Interviewer: The target is an HTH crp-type domain-containing protein from Enterobacterales: MNAQQSILQQMIQGCSERLYHKGDVLYAANEPFKGVFVMVAGAVKQVTLTKEGEALVTGFCLPGEWCGLAELSSVRYAGYAQVLDTSTVRQLPASLLEQLLSTPCGRRALYQLMSETIRNNKTRYFQINKARANVRLAIFIQDISQRFARLGYSPREFQLPMTRGDIGNYLGLTPETISRQIARMVDLNILTVSHRCITIQQPQTLDELIDNG

The starting design is a 94-residue minibinder: MKRPSEELLEEFLKVLFGSKKEEGEKAQKKIEEEARRLAEAPGISEEILEDYAHDKIEDLHGKYKLEDFEERAEEAKRLYVEALRKMKEERRRR

Co-folded model of the target and the binder:
């Protein structure tokens, strides 16, 4: 952990953990900016609204990940962040963000965090534009697997805390298309599914599907 | 006369939406079309149907903020799964 990550960790460690229940929001659309959040446990989806008022899922936040970073320059949140399962979250208030920004080390830490967010958004862009439905889903599953692995969880067996509808919204696919592609992967014994628990049975086959798509 | 699957879908909507009948009616056509497309897909196991139904009901609750959802969700899920199962049976016989 470098010095920039250490100052962010020190600051957030001083913030209280709060319990949120499924369906709660960390922030609402048009709410005055009150800071950013880090997930301790659980999961959150980030959603923006189109001009027509339709929800567009822009990302998911898993434990250890930050939520609300796109709103750092905003007076009010442009969308909302909704809890997908019982979650523990720490809030970094706007006042502490200003304190962090007052130092070169703090600014560098925020730049690094924002740069990581931009890179993740580029990955989503490629998922949406590059590939057929089965490849989009495979990339999504592998991404979630790798994110859990970085947290010390199993890369082969994990929960998908979001619904097929949320995955579909995020990937530009219908929920029934998501379900059909899951069924196809199960039929090919690439993965198994039980109560949203994914077990990747053939990780190499999943990699090959992604590479050949 | 309506098919058994269509009757089950109508009952599903009534149970799930309760007092929000107008929202249920607005969603009905899209829900029926999605269900039909899923029922036409080969190789979908019972477990996949149940997961789909669970997620669909949660998404509808999230969108419409349904009243007494915890009390109605299990019966609604059962009806929706049964409707999907009947659609698959009706397709095979036709």
């Amino acid at each position: 952990m470098n010095a920039q990550q250490s100052i962010l960790q020190q600051m957030i460690q001083g913030c209280s953990e709060r319990l949120y229940h499924k369906g709660d929001v960390l922030y609402a659309a048009n709410e005055p900016f009150k800071g950013v959040f880090v997930m301790v446990a659980g999961a959150v989806k980030q959603v923006t609204l189109t001009k027509e008022g339709e929800a567009l899922v822009t990302g998911f936040c898993l434990p250890g990940e930050w939520c609300g970073l796109a709103e750092l320059s905003s007076v009010r949140y442009a969308g909302y962040a909704q809890v997908l399962d019982t979650s523990t979250v720490r809030q970094l208030p706007a006042s502490l963000l200003e304190q962090l920004l007052s130092t070169p080390c703090g600014r560098r830490a925020l730049y690094q965090l924002m740069s990581e967010t931009i890179r993740n958004n580029k990955t989503r862009y490629f998922q949406i534009n590059k590939a057929r439905a089965n490849v989009r889903l495979a990339i999504f599953i592998q991404d979630i697997s790798q994110r859990f692995a970085r947290l010390g969880y199993s890369p082969r067996e994990f929960q998908l805390p979001m619904t097929r509808g949320d995955i579909g919204n995020y990937l530009g696919l219908t929920p029934e298309t998501i379900s059909r592609q899951i069924a196809r992967m199960v039929d090919l014994n690439i993965l198994t599914v039980s109560h949203r628990c994914i077990t990747i049975q053939q990780p190499q086959t999943l990699d090959e599907l992604i590479d050949n798509g | 006369m309506k098919r058994p699957s269509e009757e089950l879908l109508e009952e599903f909507l009534k149970v799930l939406f309760g007092s929000k009948k107008e929202e249920g009616e607005k969603a009905q056509k899209k829900i029926e079309e999605e269900a039909r497309r899923l029922a036409e897909a080969p190789g979908i196991s019972e477990e996949i149907l149940e997961d789909y139904a669970h997620d669909k009901i949660e998404d509808l609750h999230g969108k419409y903020k349904l009243e007494d959802f915890e009390e109605r969700a299990e019966e609604a899920k059962r009806l929706y799964v049964e409707a999907l199962r009947k659609m698959k049976e009706e397709r095979r016989r036709r």

Where is the site?

Designer: It spans the target's helical stretches R164 to D166 and P175 to A183, strand residues V193 and S194, and loop residues K22, T163, H195 and R196. All structures and binding effects here are predictions, not experimental findings.

Interviewer: The starting design has no reliable pose, so binder residue L9, in helix 1, has no assignable contacts. Is L9F worth pursuing?

Designer: Yes, predicted binding is far better, and this becomes the template, our running best. F9 makes no stable target contact, so the contacts don't explain the gain.

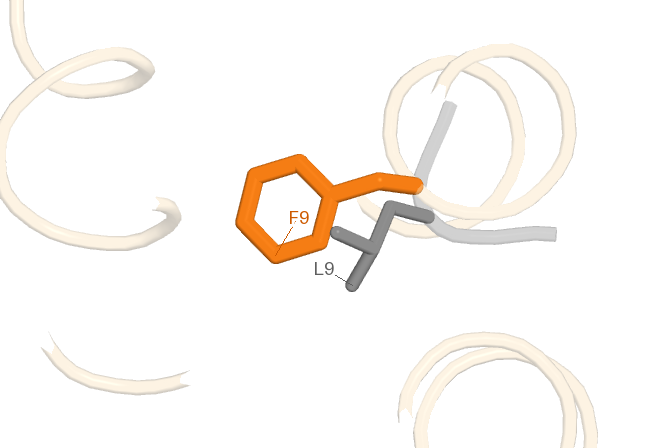
L9F, with no target residue close enough to draw; close-ups show old side chains gray, new ones orange and target residues blue. Each close-up shows one of several predicted models, with close polar atoms joined by dashes; the description keeps to bonds found in a majority of the models.

Interviewer: In binder helix 3, D51 pairs with target R164 and touches H195, while D55 pairs with R164 and R196. How do D51H and D55N together affect the favourability of binding?

Designer: It drops sharply in the model, leaving no credible pose. Removing negative charge beside the target's arginines is the likely cause.

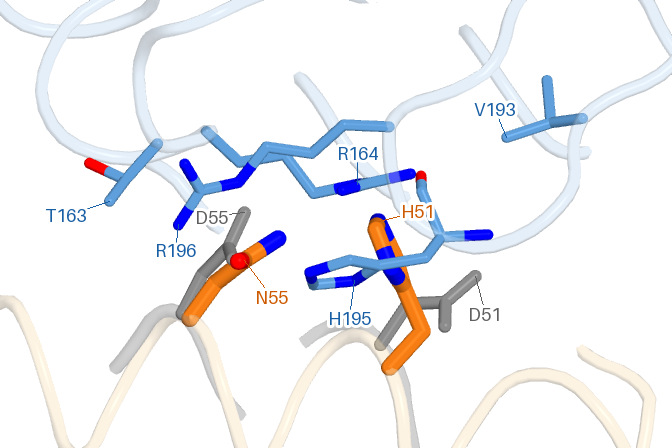
D51H and D55N overlaid on the template's pose, near target R164, H195 and R196.

Interviewer: Next come D55Q, E58Y and D59Q. Alongside D55, E58 forms salt bridges to target K22 and R196, and D59 hydrogen-bonds to T163. Plainly, help or harm?

Designer: Severe predicted harm, with no dependable pose. Neutralising this acidic face probably matters, though no substitution can be singled out.

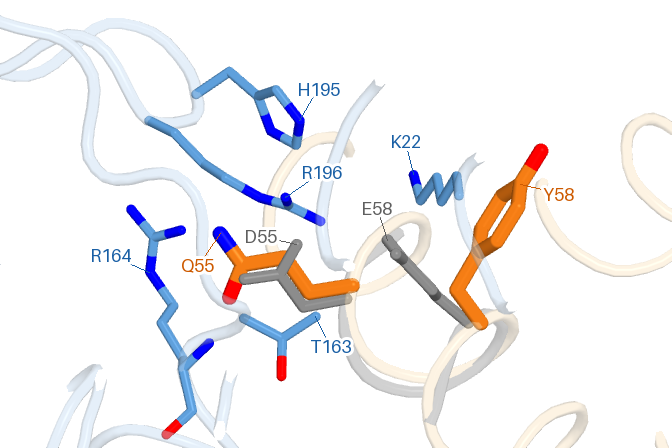
D55Q and E58Y overlaid on the template's pose, near target K22, R164 and R196.

Interviewer: Binder H54 rests against target H195, and D59 bonds to T163 near the like-charged D166. Is binding lost with H54N and D59K?

Designer: Yes, predicted binding falls steeply and the pose becomes uncertain. Lysine might seem suited to D166, but lost contact with T163 or H195 may outweigh that.

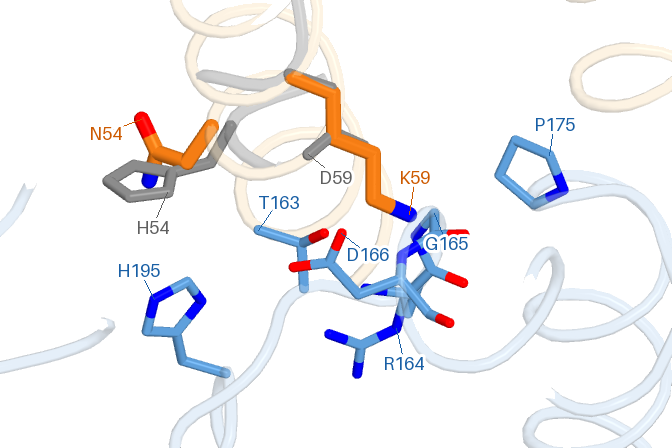
H54N and D59K overlaid on the template's pose, near target T163, D166 and H195.

Interviewer: K21, in binder helix 2, has no steady partner on the target. Rank K21E against the template.

Designer: They look about equivalent in the prediction, so the template stays. E21 finds no partner either, which probably explains the tolerance.

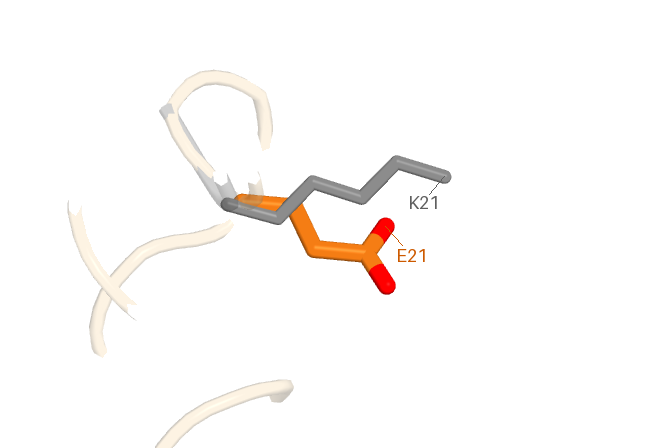
K21E, with no target residue close enough to draw.

Interviewer: Is K21E worth pursuing combined with E7K in helix 1 and A35G in helix 2? None of the old residues steadily touches the target.

Designer: Yes, it is predicted to bind better, and all three enter the template. The new residues make no lasting contacts, so the gain is unexplained. K21E alone did little, suggesting the others or the combination matter.

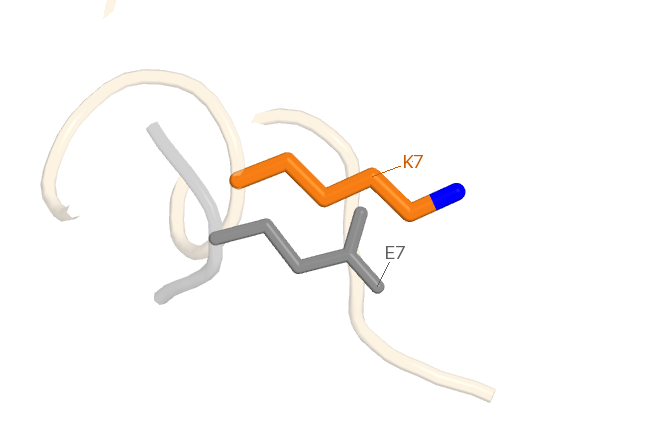
E7K, with no target residue close enough to draw.

Interviewer: D55 engages target T163, R164 and R196, while binder loop residue E67 has no steady contact. What do D55N and E67S do to favourability?

Designer: It goes far down in the model, with no trustworthy pose. I suspect D55N, since asparagine keeps the shape but cannot form salt bridges, though E67S may contribute.

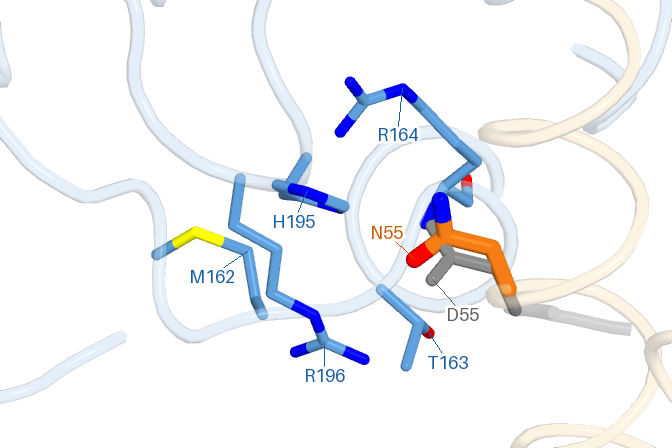
D55N near target T163, R164 and R196.

Interviewer: D59F alone replaces the binder's hydrogen bond partner for T163. Does it help or harm?

Designer: It harms predicted binding greatly, and no clear pose emerges. Phenylalanine is bulky and cannot make that bond, which seems to matter more than relieving repulsion from target D166.

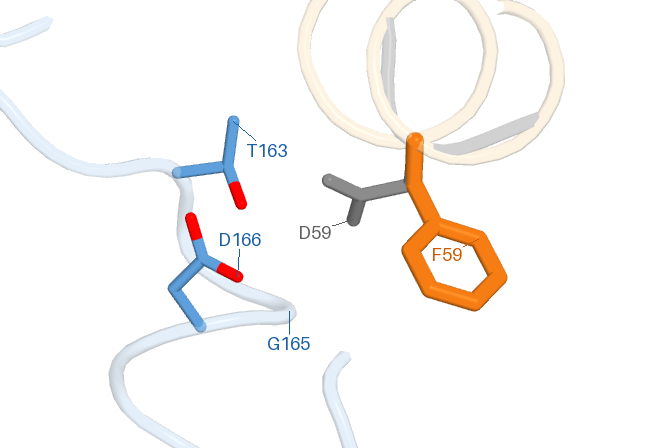
D59F overlaid on the template's pose, near target T163, G165 and D166.

Interviewer: H54 leans on target H195, and K88, in binder helix 4, has no steady contact. Is binding lost with H54V and K88R?

Designer: No, the model shows a gain, and both join the template. V54 still meets H195, while R88 stays off the interface. A compact nonpolar side chain may fit better at 54, but the credit can't be divided.

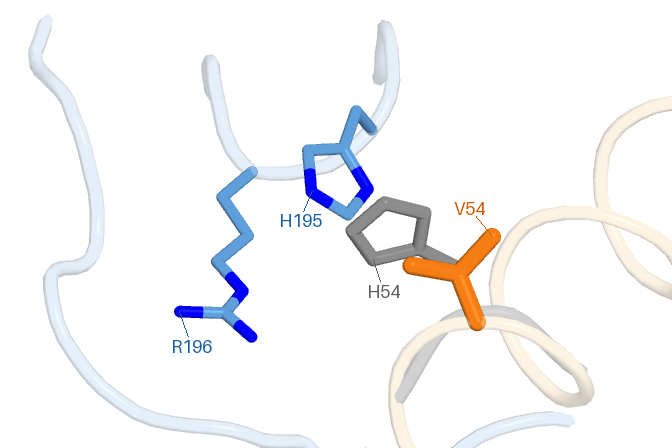
H54V near target H195 and R196.

Interviewer: Rank D51H with D55N against this template, where both aspartates still pair with target R164.

Designer: The template is predicted to bind far more strongly, and the variant has no settled pose. Those salt bridges apparently remain important.

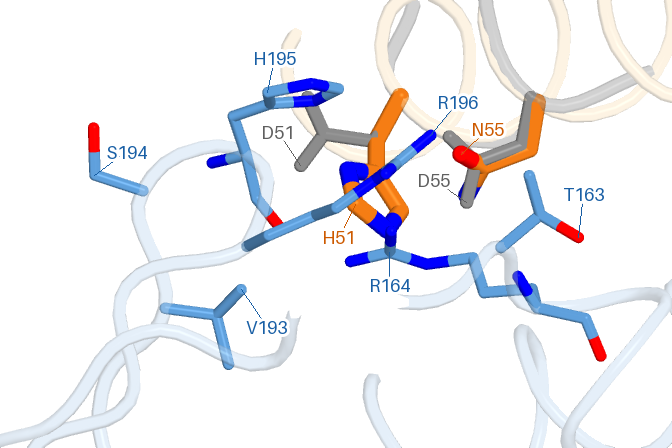
D51H and D55N overlaid on the template's pose, near target R164, H195 and R196.

Interviewer: L38, in binder helix 2, nestles against target E176, S179 and R180. Is L38M worth pursuing?

Designer: No, predicted binding is worse. M38 keeps E176 and S179 but loses R180. Binder R37 loses its salt bridge to E176, and E34 leaves P175 and approaches E176's like charge. Binder Y52 gains a hydrogen bond to E176, apparently too little compensation. Branched leucine probably seats this helix better than flexible methionine.

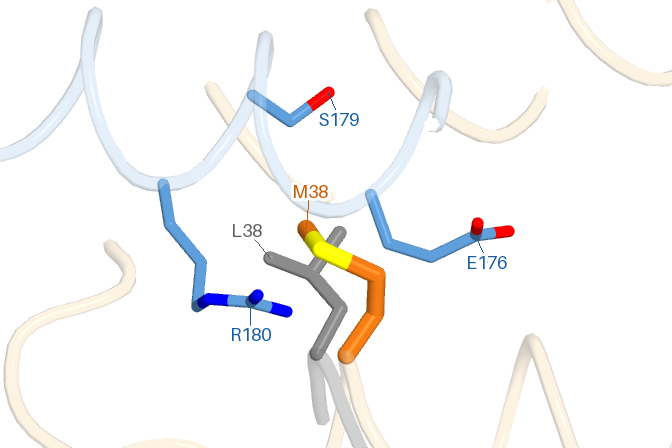
L38M near target E176, S179 and R180.

Interviewer: Binder loop residue G43 just grazes target A183. How does G43I affect favourability?

Designer: It falls heavily in the prediction, leaving the pose unresolved. That faint contact explains little; the loop may need backbone angles that glycine allows and isoleucine resists.

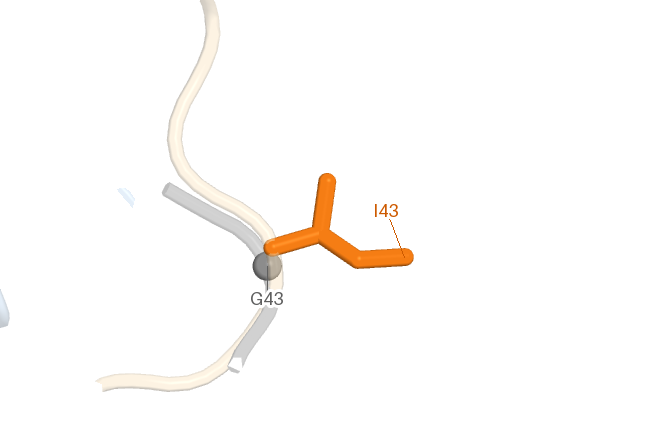
G43I overlaid on the template's pose, with no target residue close enough to draw.

Interviewer: D51 lies against target R164 and H195, salt-bridging the first and hydrogen-bonding to the second's backbone. Does D51E help or harm?

Designer: It harms predicted binding badly. E51 keeps the salt bridge and its H195 contacts but no longer packs against R164, and binder V54 loses H195. The extra methylene probably upsets the spacing, so charge alone seems insufficient.

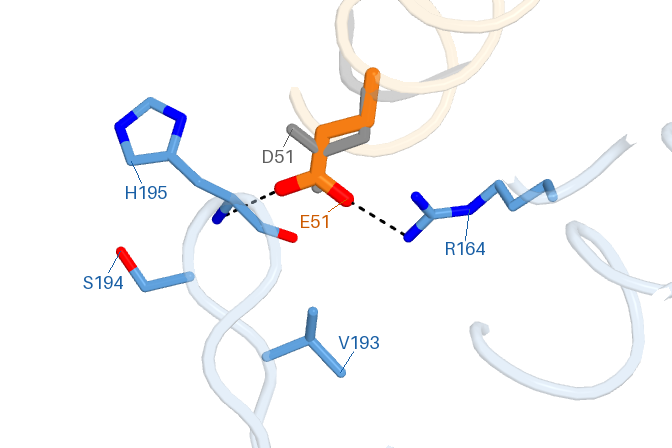
D51E near target R164, V193, S194 and H195.

Interviewer: R37, in binder helix 2, pairs with target E176, and E58 with K22 and R196. Is binding lost with R37N and E58Y?

Designer: Yes, predicted binding declines sharply, with no convincing pose. Both substitutions remove complementary charges, so either could be responsible.

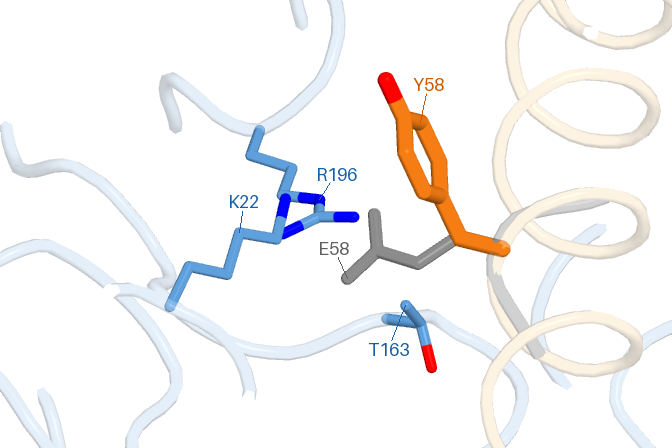
E58Y overlaid on the template's pose, near target K22, T163 and R196.

Interviewer: Rank R37L, E58D and D59Q together against the template. They change those same salt-bridging residues and the partner of target T163.

Designer: The template is far stronger in the model; the variant cannot be placed reliably. Leucine cannot pair with E176, D58 has less reach and Q59 lacks charge, but their effects can't be separated.

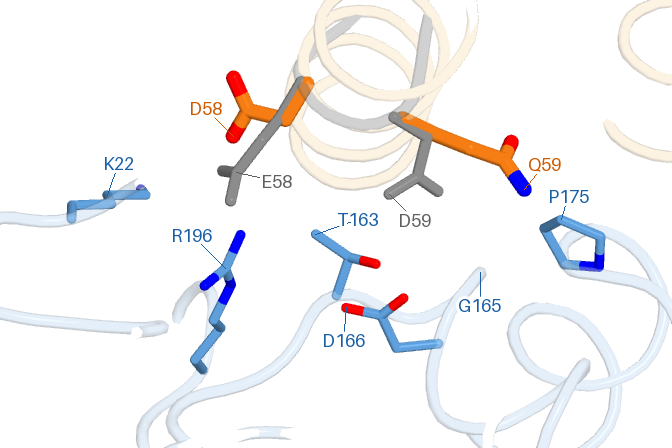
E58D and D59Q overlaid on the template's pose, near target K22, T163, D166 and R196.

Interviewer: D55 packs against target T163, hydrogen-bonds to R164's backbone and pairs with R164 and R196. Is D55Q alone worth pursuing?

Designer: No, predicted binding is far worse, without a secure pose. Changing this residue is enough by itself, and every variant with an amide here suggests that its negative charge is needed.

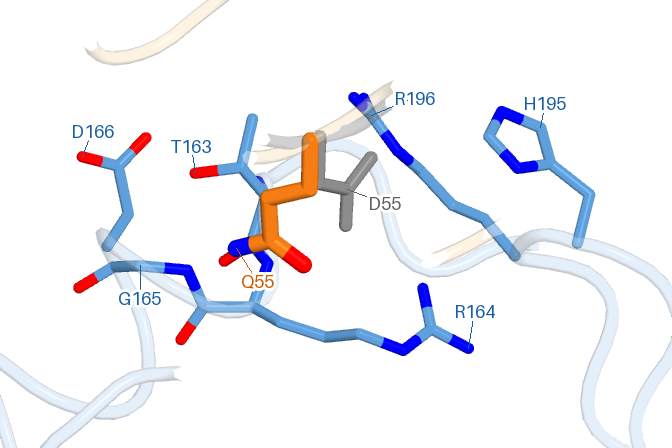
D55Q overlaid on the template's pose, near target T163, R164 and R196.

Interviewer: E34, in binder helix 2, sits against target P175. How does E34K affect favourability?

Designer: It drops steeply in the model, and the pose becomes doubtful. The proline contact doesn't explain that. Perhaps lysine disturbs the binder's own charge pairing, for instance with R37.

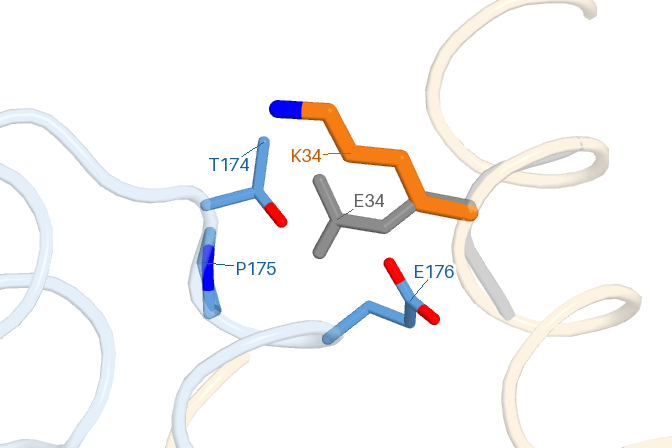
E34K near target T174, P175 and E176.

Interviewer: Which design is best overall?

Designer: The template carrying E7K, L9F, K21E, A35G, H54V and K88R. Its modelled interface is confident, and its predicted binding is far better than the start's.

Its sequence is: MKRPSEKLFEEFLKVLFGSKEEEGEKAQKKIEEEGRRLAEAPGISEEILEDYAVDKIEDLHGKYKLEDFEERAEEAKRLYVEALRKMREERRRR

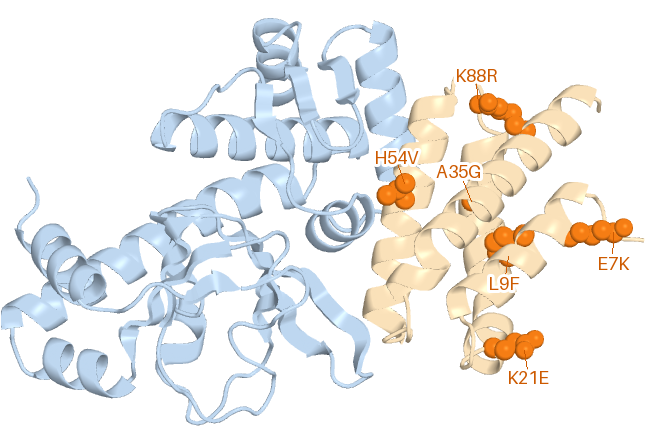
The final complex, with the target pale blue, the binder pale orange and side chains that differ from the start as orange spheres.

Interviewer: What does this target want from a binder?

Designer: The predictions favor an acidic face on binder helix 3: D51 for target R164 and H195, D55 for R164 and R196, E58 for K22 and R196, and D59 for T163. The aspartates have the firmest support, since E58 never changes alone.

Nonpolar contacts complete the interface: binder V54 on target H195, L38 on E176, S179 and R180, I44 on R180, I48 on S179 and A183, and Y52 on P175, though those last three positions are untested. Binder E34 also meets P175, and R37 supplies a positive partner for E176, although R37 too changes only in combination.

The predictions argue against neutralising the acidic face, lengthening D51, replacing G43 with a bulky residue, putting methionine at 38 or reversing E34's charge. Positions away from the interface deserve attention too, since the largest predicted gain, L9F, makes no steady target contact.